# Designing a nanobody against a Kitasatospora acyl carrier protein

The target is an acyl carrier protein from an unclassified Kitasatospora, possibly one domain of a larger protein.

Target sequence: MATTTEHGPVVADIIGIFADILDADGEISPDSDFFESGGNSVLAGVLVAKLQKAFQAKVTIREVFAASTPAQLADVVVARAAAPR

The site is mostly helical. It combines a largely nonpolar surface (P9, V10, I17, A54, F55, V78, A81, A82) with polar residues such as D13, D75 and the loop residue Q56.

Starting nanobody: DVQLQESGGGSVQAGGSLTLSCTASGLLVRLGPMGWYRQAPGKERELIATISAIGRTDYKDSVQGRFIITRDNTGDNTKSTVTLQMNRLKPEDTAVYYCNTQNFRTGVQTWGQGTRVTVSS

Co-folded model of the target and the binder:
Amino acid sequence: MATTTEHGPVVADIIGIFADILDADGEISPDSDFFESGGNSVLAGVLVAKLQKAFQAKVTIREVFAASTPAQLADVVVARAAAPR
Amino acid sequence: DVQLQESGGGSVQAGGSLTLSCTASGLLVRLGPMGWYRQAPGKERELIATISAIGRTDYKDSVQGRFIITRDNTGDNTKSTVTLQMNRLKPEDTAVYYCNTQNFRTGVQTWGQGTRVTVSS
Repeated sequence: MATTTEHGPVVADIIGIFADILDADGEISPDSDFFESGGNSVLAGVLVAKLQKAFQAKVTIREVFAASTPAQLADVVVARAAAPR
Repeated sequence: DVQLQESGGGSVQAGGSLTLSCTASGLLVRLGPMGWYRQAPGKERELIATISAIGRTDYKDSVQGRFIITRDNTGDNTKSTVTLQMNRLKPEDTAVYYCNTQNFRTGVQTWGQGTRVTVSS
């Protein structure tokens, strides 16, 4: 099972972004749900903006609602960063 | 394959400053962390500064406050440039400095050829 450590550096970066937005240093894991950890739709917009800027990846707000953990979002971020520009 | 191009080394008197630069080229290279290592004669190579894809930094205690790592990930996803600003240089900073990248998926590390920095008293 190779999926648990794939994109590890990207997951770590997203964990940091969650922690910054949610003021939750040390409480975010790869499986922490953004909304269960204190996020809301306004903060999800902040998250989208930070992900787009940080990774230059066109992540959408619908994708954040559908893939709301750092591990899930890492897959989305990699896919969007791989897309041609 | 990732390719690294380093520049900026040289000689400086103690108290002076130097700027090292490293451009990594390769598929999705901007998603991996980058860093600087150094190796003084007779010593093991040591990590001195890292920077993540999103700009989070970490420093070895001996350079904290004197060295500043920054990263430019703008442009296409095949290039990333890191810069190491080295201030208040001391003779003990004399070493060969190596740029490093880590592939975000495979963990494979790529190393630059090294840039010599000499700090004289």

Numbering is sequential along each chain, not by an antibody scheme. All mutations are in the binder, and each candidate is compared with the current lead, initially the starting nanobody. Every structure and verdict here reflects a computer's view of the interface, with no laboratory measurement behind it.

## 1. L28F and S52H

Q: Could you say whether L28F with S52H is a favourable change for binding?

A: No, it is predicted to be unfavourable. In the lead, CDR1's L28 rests against target A81 and A82, and CDR2's S52 hydrogen-bonds to target D13. Rings may be too bulky for these places, but the candidate has no reliable pose to check.

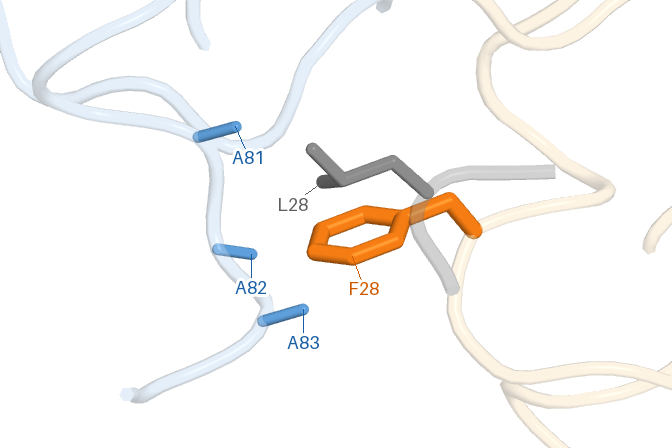
L28F beside target A81, A82 and A83, with the old side chain gray, the new one orange and target residues blue. The close-ups each come from a single predicted structure, whose polar contacts are dashed; the text counts only contacts that most of the models share.

## 2. P33L and F104N

Q: Do P33L and F104N enhance binding?

A: No, predicted binding is essentially unaltered, so the lead stays. In CDR1, leucine touches target P9 just as proline does. In CDR3, F104 lies against target H7, V10 and V78, whereas asparagine meets P9 and V10. The aromatic ring appears dispensable in this pairing.

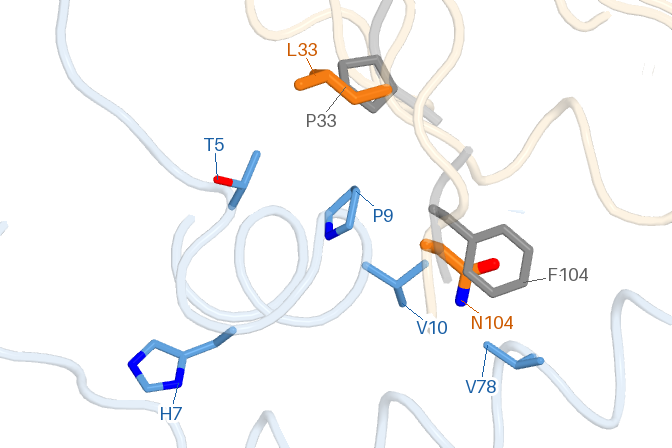
F104N and P33L with target H7, P9, V10 and V78.

## 3. A53N, R56N and R105P

Q: True or false: A53N, R56N and R105P would cost the binder some binding.

A: True, a large loss is predicted. Neutral asparagine cannot keep the salt bridge from CDR2's R56 to target D13. Binder A53 only grazes target D13, A54 and F55, as CDR3's R105 does target E6, though proline could distort that loop. With no dependable pose, the cause stays open.

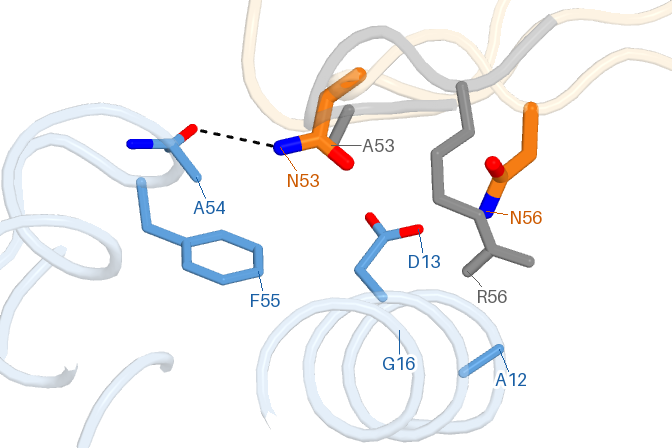
A53N and R56N near target D13, A54 and F55.

## 4. L28F and I54M

Q: What's the verdict on L28F with I54M?

A: Unfavourable, with much weaker predicted binding and an uncertain pose. CDR2's I54 nestles among target D13, I17, A54 and F55. Methionine is also hydrophobic, but longer and more flexible, so it may fit less snugly. L28F could contribute too.

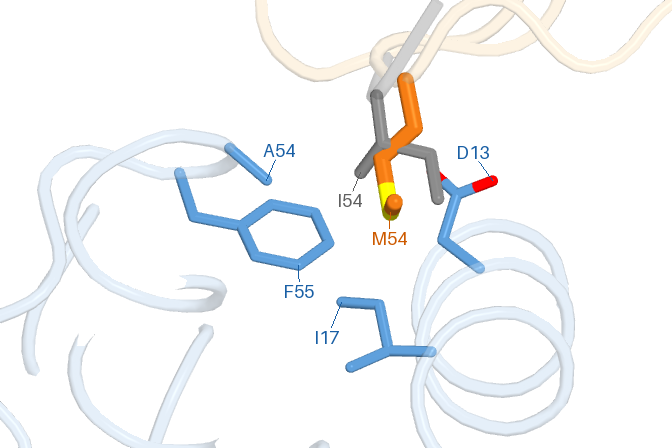
I54M among target D13, I17, A54 and F55.

## 5. L31F, I54L and R105Y

Q: Do L31F, I54L and R105Y give tighter, looser or the same binding?

A: Far looser, by prediction, and no clear pose emerges. CDR1's L31 sits against target F55, V78 and A81, where phenylalanine may lack room. I54L moves a branch in the neighbouring hydrophobic contact, while R105Y removes a charge near target E6. Their effects cannot be separated.

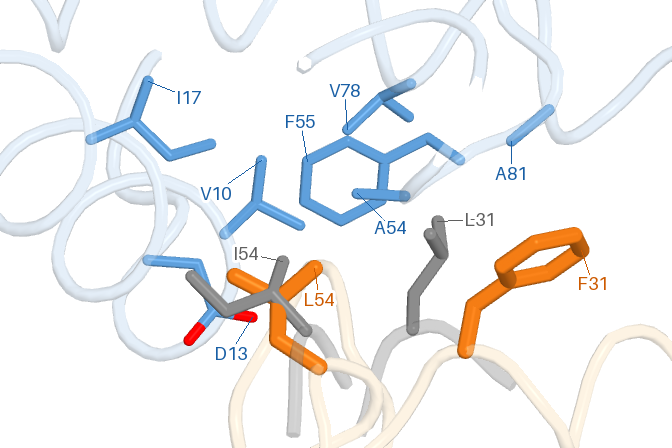
I54L and L31F with target I17, A54, F55, V78 and A81.

## 6. L28Y and A53P

Q: Could L28Y with A53P weaken the interaction?

A: Yes, it is expected to weaken it greatly. Tyrosine brings a large ring to leucine's place by target A81 and A82. Proline restricts the backbone between binder S52 and I54, both of which engage target D13. Either might disturb the fit, and the binder's placement becomes uncertain.

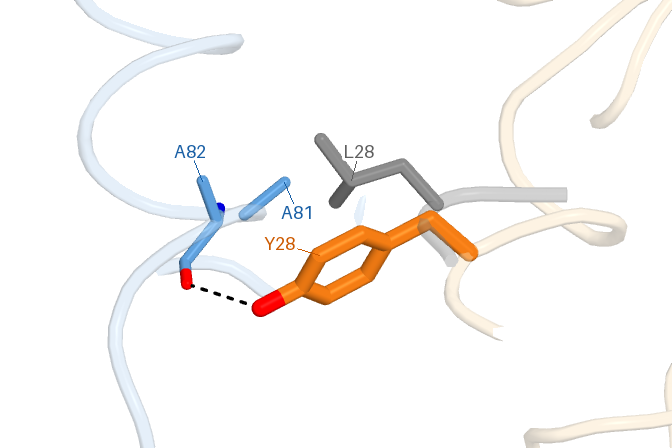
L28Y beside target A81 and A82.

## 7. S52F and I54V

Q: Would you call S52F with I54V a favourable change?

A: No, it is computed to be strongly unfavourable, with no trustworthy pose. Phenylalanine lacks the hydroxyl that serine offers target D13, and valine has one carbon fewer to lay against target I17 and F55. Both neighbouring CDR2 contacts plausibly suffer.

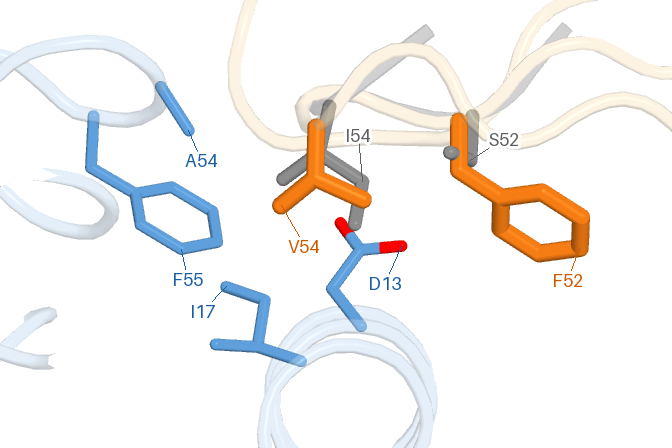
I54V and S52F near target D13, I17, A54 and F55.

## 8. L28T and R105Q

Q: Does the L28T and R105Q variant enhance binding?

A: No, it reduces predicted binding and leaves the pose unresolved. Threonine offers less nonpolar surface to target A81 and A82. Glutamine removes a positive charge, although the lead's R105 only brushes target E6, so its contacts explain little.

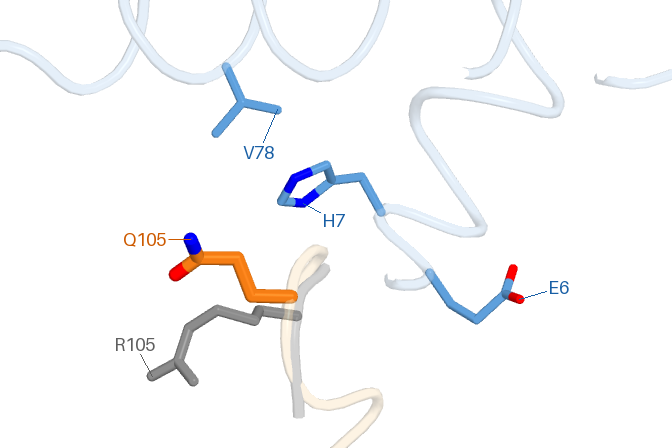
R105Q near target E6, H7 and V78.

## 9. L28V, R30Y and R56Y

Q: True or false: L28V, R30Y and R56Y would sacrifice some binding.

A: True, much of the modelled binding is lost, along with any settled pose. CDR1's R30 lies along target Q56 and hydrogen-bonds to it, while binder R56 pairs with target D13. Tyrosines replace both flexible, charged side chains, and valine shortens the reach toward target A81 and A82. Any of these may matter.

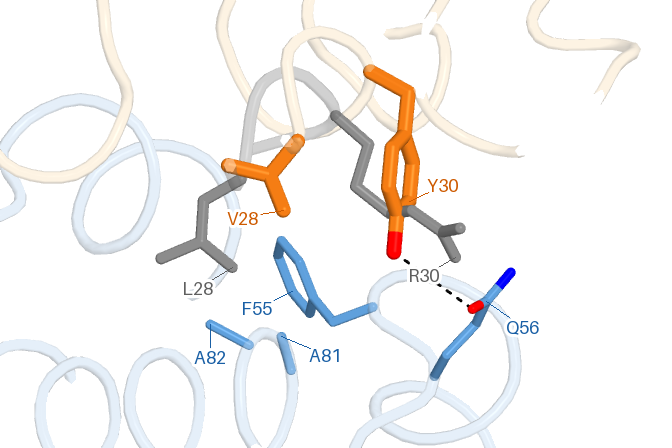
R30Y and L28V with target F55, Q56, A81 and A82.

## 10. L31I and S52V

Q: What's the verdict on L31I with S52V?

A: Unfavourable, with far weaker computed binding. Valine cannot make serine's hydrogen bond to target D13. Isoleucine branches closer to the backbone than leucine, possibly altering the fit against target F55, V78 and A81. Both are inferences, since the new pose is unreliable.

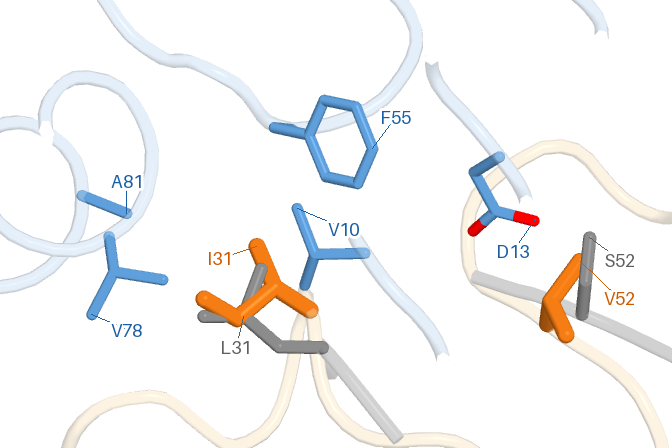
L31I and S52V with target D13, F55, V78 and A81.

## 11. L28S, A53P and I54N

Q: Is binding tighter, looser or the same with L28S, A53P and I54N?

A: Much looser, the prediction says, with no convincing pose. Polar side chains replace hydrophobic ones facing target A81 and A82 on one side and I17 and F55 on the other. They probably suit those surfaces poorly, and proline may also strain CDR2.

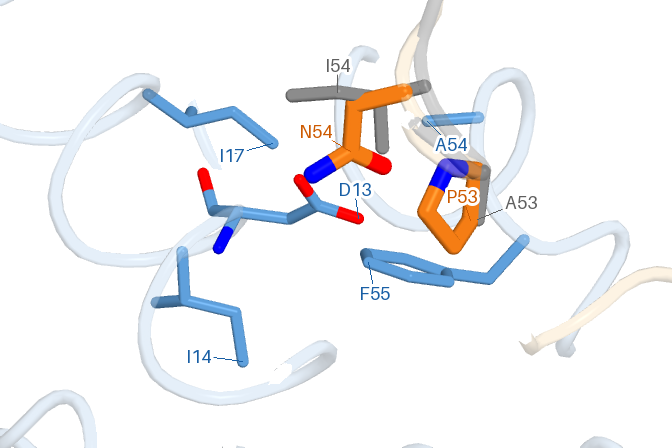
I54N and A53P, overlaid on the lead's pose, near target D13, I17, A54 and F55.

## 12. G32N and A53L

Q: Could G32N with A53L weaken the interaction?

A: Unlikely; it is predicted to strengthen it, and this candidate becomes the current lead. Where alanine only skims the surface, binder L53 presses against target F55, a natural hydrophobic partner. CDR1 position 32 has no stable target contact before or after, but replacing glycine could shape the loop, so the credit cannot be assigned.

The pose also shifts. Binder R30 moves its hydrogen bond from target Q56 to the backbone of target A54, framework G75 makes a backbone hydrogen bond to target Q56, and binder F104 reaches target P9. Binder L31 lets go of target A81, as does binder I54 of target A54.

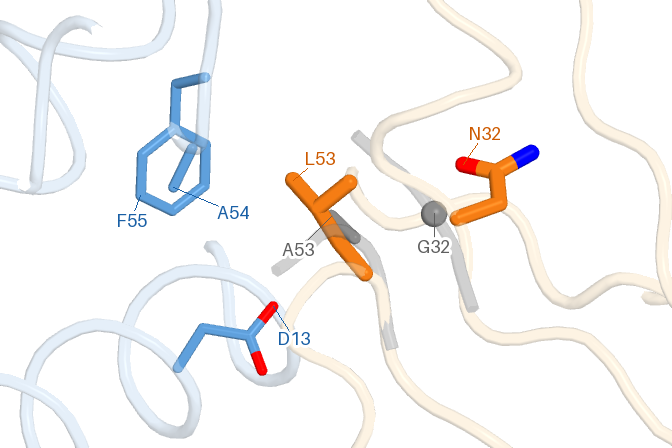
A53L and G32N near target D13, A54 and F55.

## 13. P33I, S52K and R56F

Q: May I ask whether P33I, S52K and R56F are favourable together?

A: No, they are predicted to be highly unfavourable, and the pose is doubtful. Phenylalanine cannot reproduce binder R56's salt bridge with target D13 or its hydrogen bond to the target's A12 backbone. Lysine complements D13 in charge but may be too long for serine's place. Isoleucine's fit against target P9 is unknown.

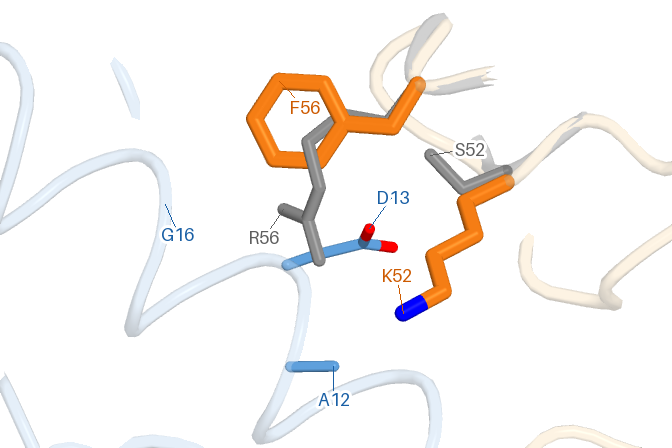
R56F and S52K, overlaid on the lead's pose, near target A12, D13 and G16.

## 14. L28F, R56T and F104I

Q: Do L28F, R56T and F104I enhance binding?

A: No, they sharply reduce predicted binding, leaving no firm pose. Threonine gives up the salt bridge to target D13, and isoleucine replaces a ring spanning target H7, P9, V10 and V78. L28F, by target A81 and A82, recurs in poor candidates but is never tested alone.

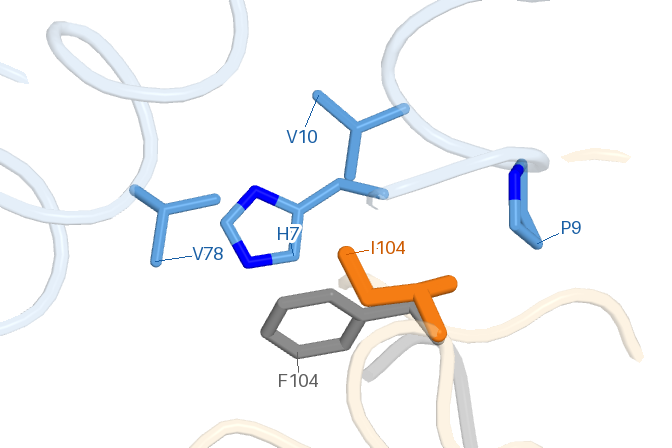
F104I, overlaid on the lead's pose, with target H7, P9, V10 and V78.

## 15. P33L, F104N and G107S

Q: True or false: P33L, F104N and G107S would cost some binding.

A: False; predicted binding improves, and all three carry forward into the new lead. Binder L33 keeps the contact with target P9. Binder N104 gives up the ring's broad coverage but lies against target V10, with a hydrogen bond between their backbones. CDR3's S107 hydrogen-bonds to the target's T5 backbone, where glycine has no lasting contact.

The pose moves again. Binder L31 reaches target V10, framework L47 meets target M1, and binder R105 leaves target H7 and forms a salt bridge with target D75. P33L with F104N is neutral in candidate 2, which hints that G107S helps, but the lead has changed since then.

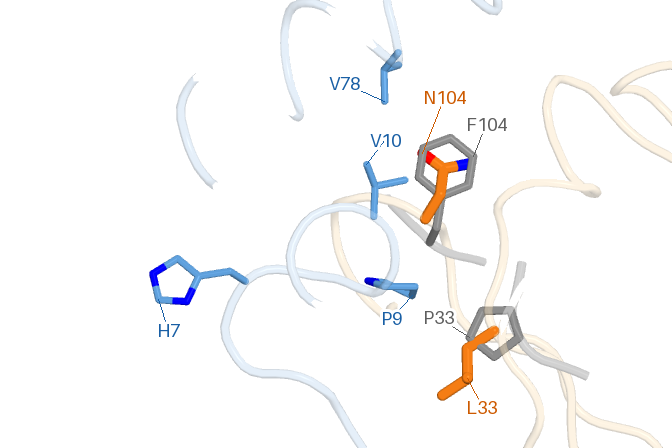
F104N and P33L with target H7, P9, V10 and V78.

## 16. R56K and Q109N

Q: What's the verdict on R56K with Q109N?

A: Favourable: predicted binding improves, and both mutations are kept. Binder R56 lies against target A12 and D13 and forms a salt bridge with D13, whereas lysine holds no persistent contact. CDR3's Q109 grazes target T3, and asparagine makes no regular contact. These changes do not explain the gain, but they suggest the salt bridge is dispensable here.

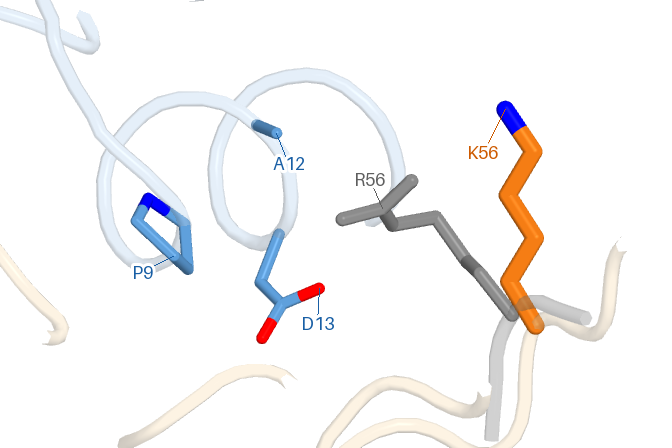
R56K near target P9, A12 and D13.

## The resulting design

Candidate 16 is the best overall, carrying G32N, P33L, A53L, R56K, F104N, G107S and Q109N. Its predicted binding is far better than the starting nanobody's, and its interface is modelled with confidence.

Final sequence: DVQLQESGGGSVQAGGSLTLSCTASGLLVRLNLMGWYRQAPGKERELIATISLIGKTDYKDSVQGRFIITRDNTGDNTKSTVTLQMNRLKPEDTAVYYCNTQNNRTSVNTWGQGTRVTVSS

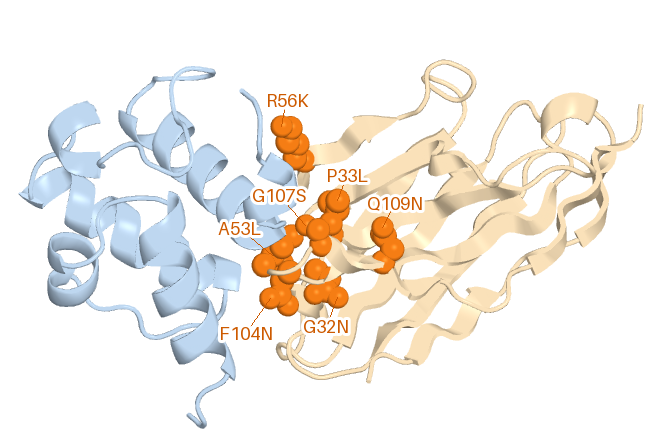
The final complex, with the target pale blue, the binder pale orange and side chains that differ from the start as orange spheres.

## What this target wants

The predictions favour aliphatic side chains on the target's nonpolar surface: binder L28 on A81 and A82, L31 on V10 and F55, L33 (or proline) on P9, L53 on F55, and I54 on I17 and D13.

Around these, they favour a small hydrogen-bond donor, binder S52, for target D13. Polar contacts to the target's backbone also feature: binder R30 to A54, framework N77 to F55, N104 to V10 and S107 to T5. Binder R105 pairs with target D75 while lying across V10, A74 and V78.

The predictions discourage replacing binder L28, L31, S52 or I54, even with similar residues, placing proline at binder position 53, or removing the positive charge at binder positions 56 and 105. Because these mutations always come in combination, each warning is provisional.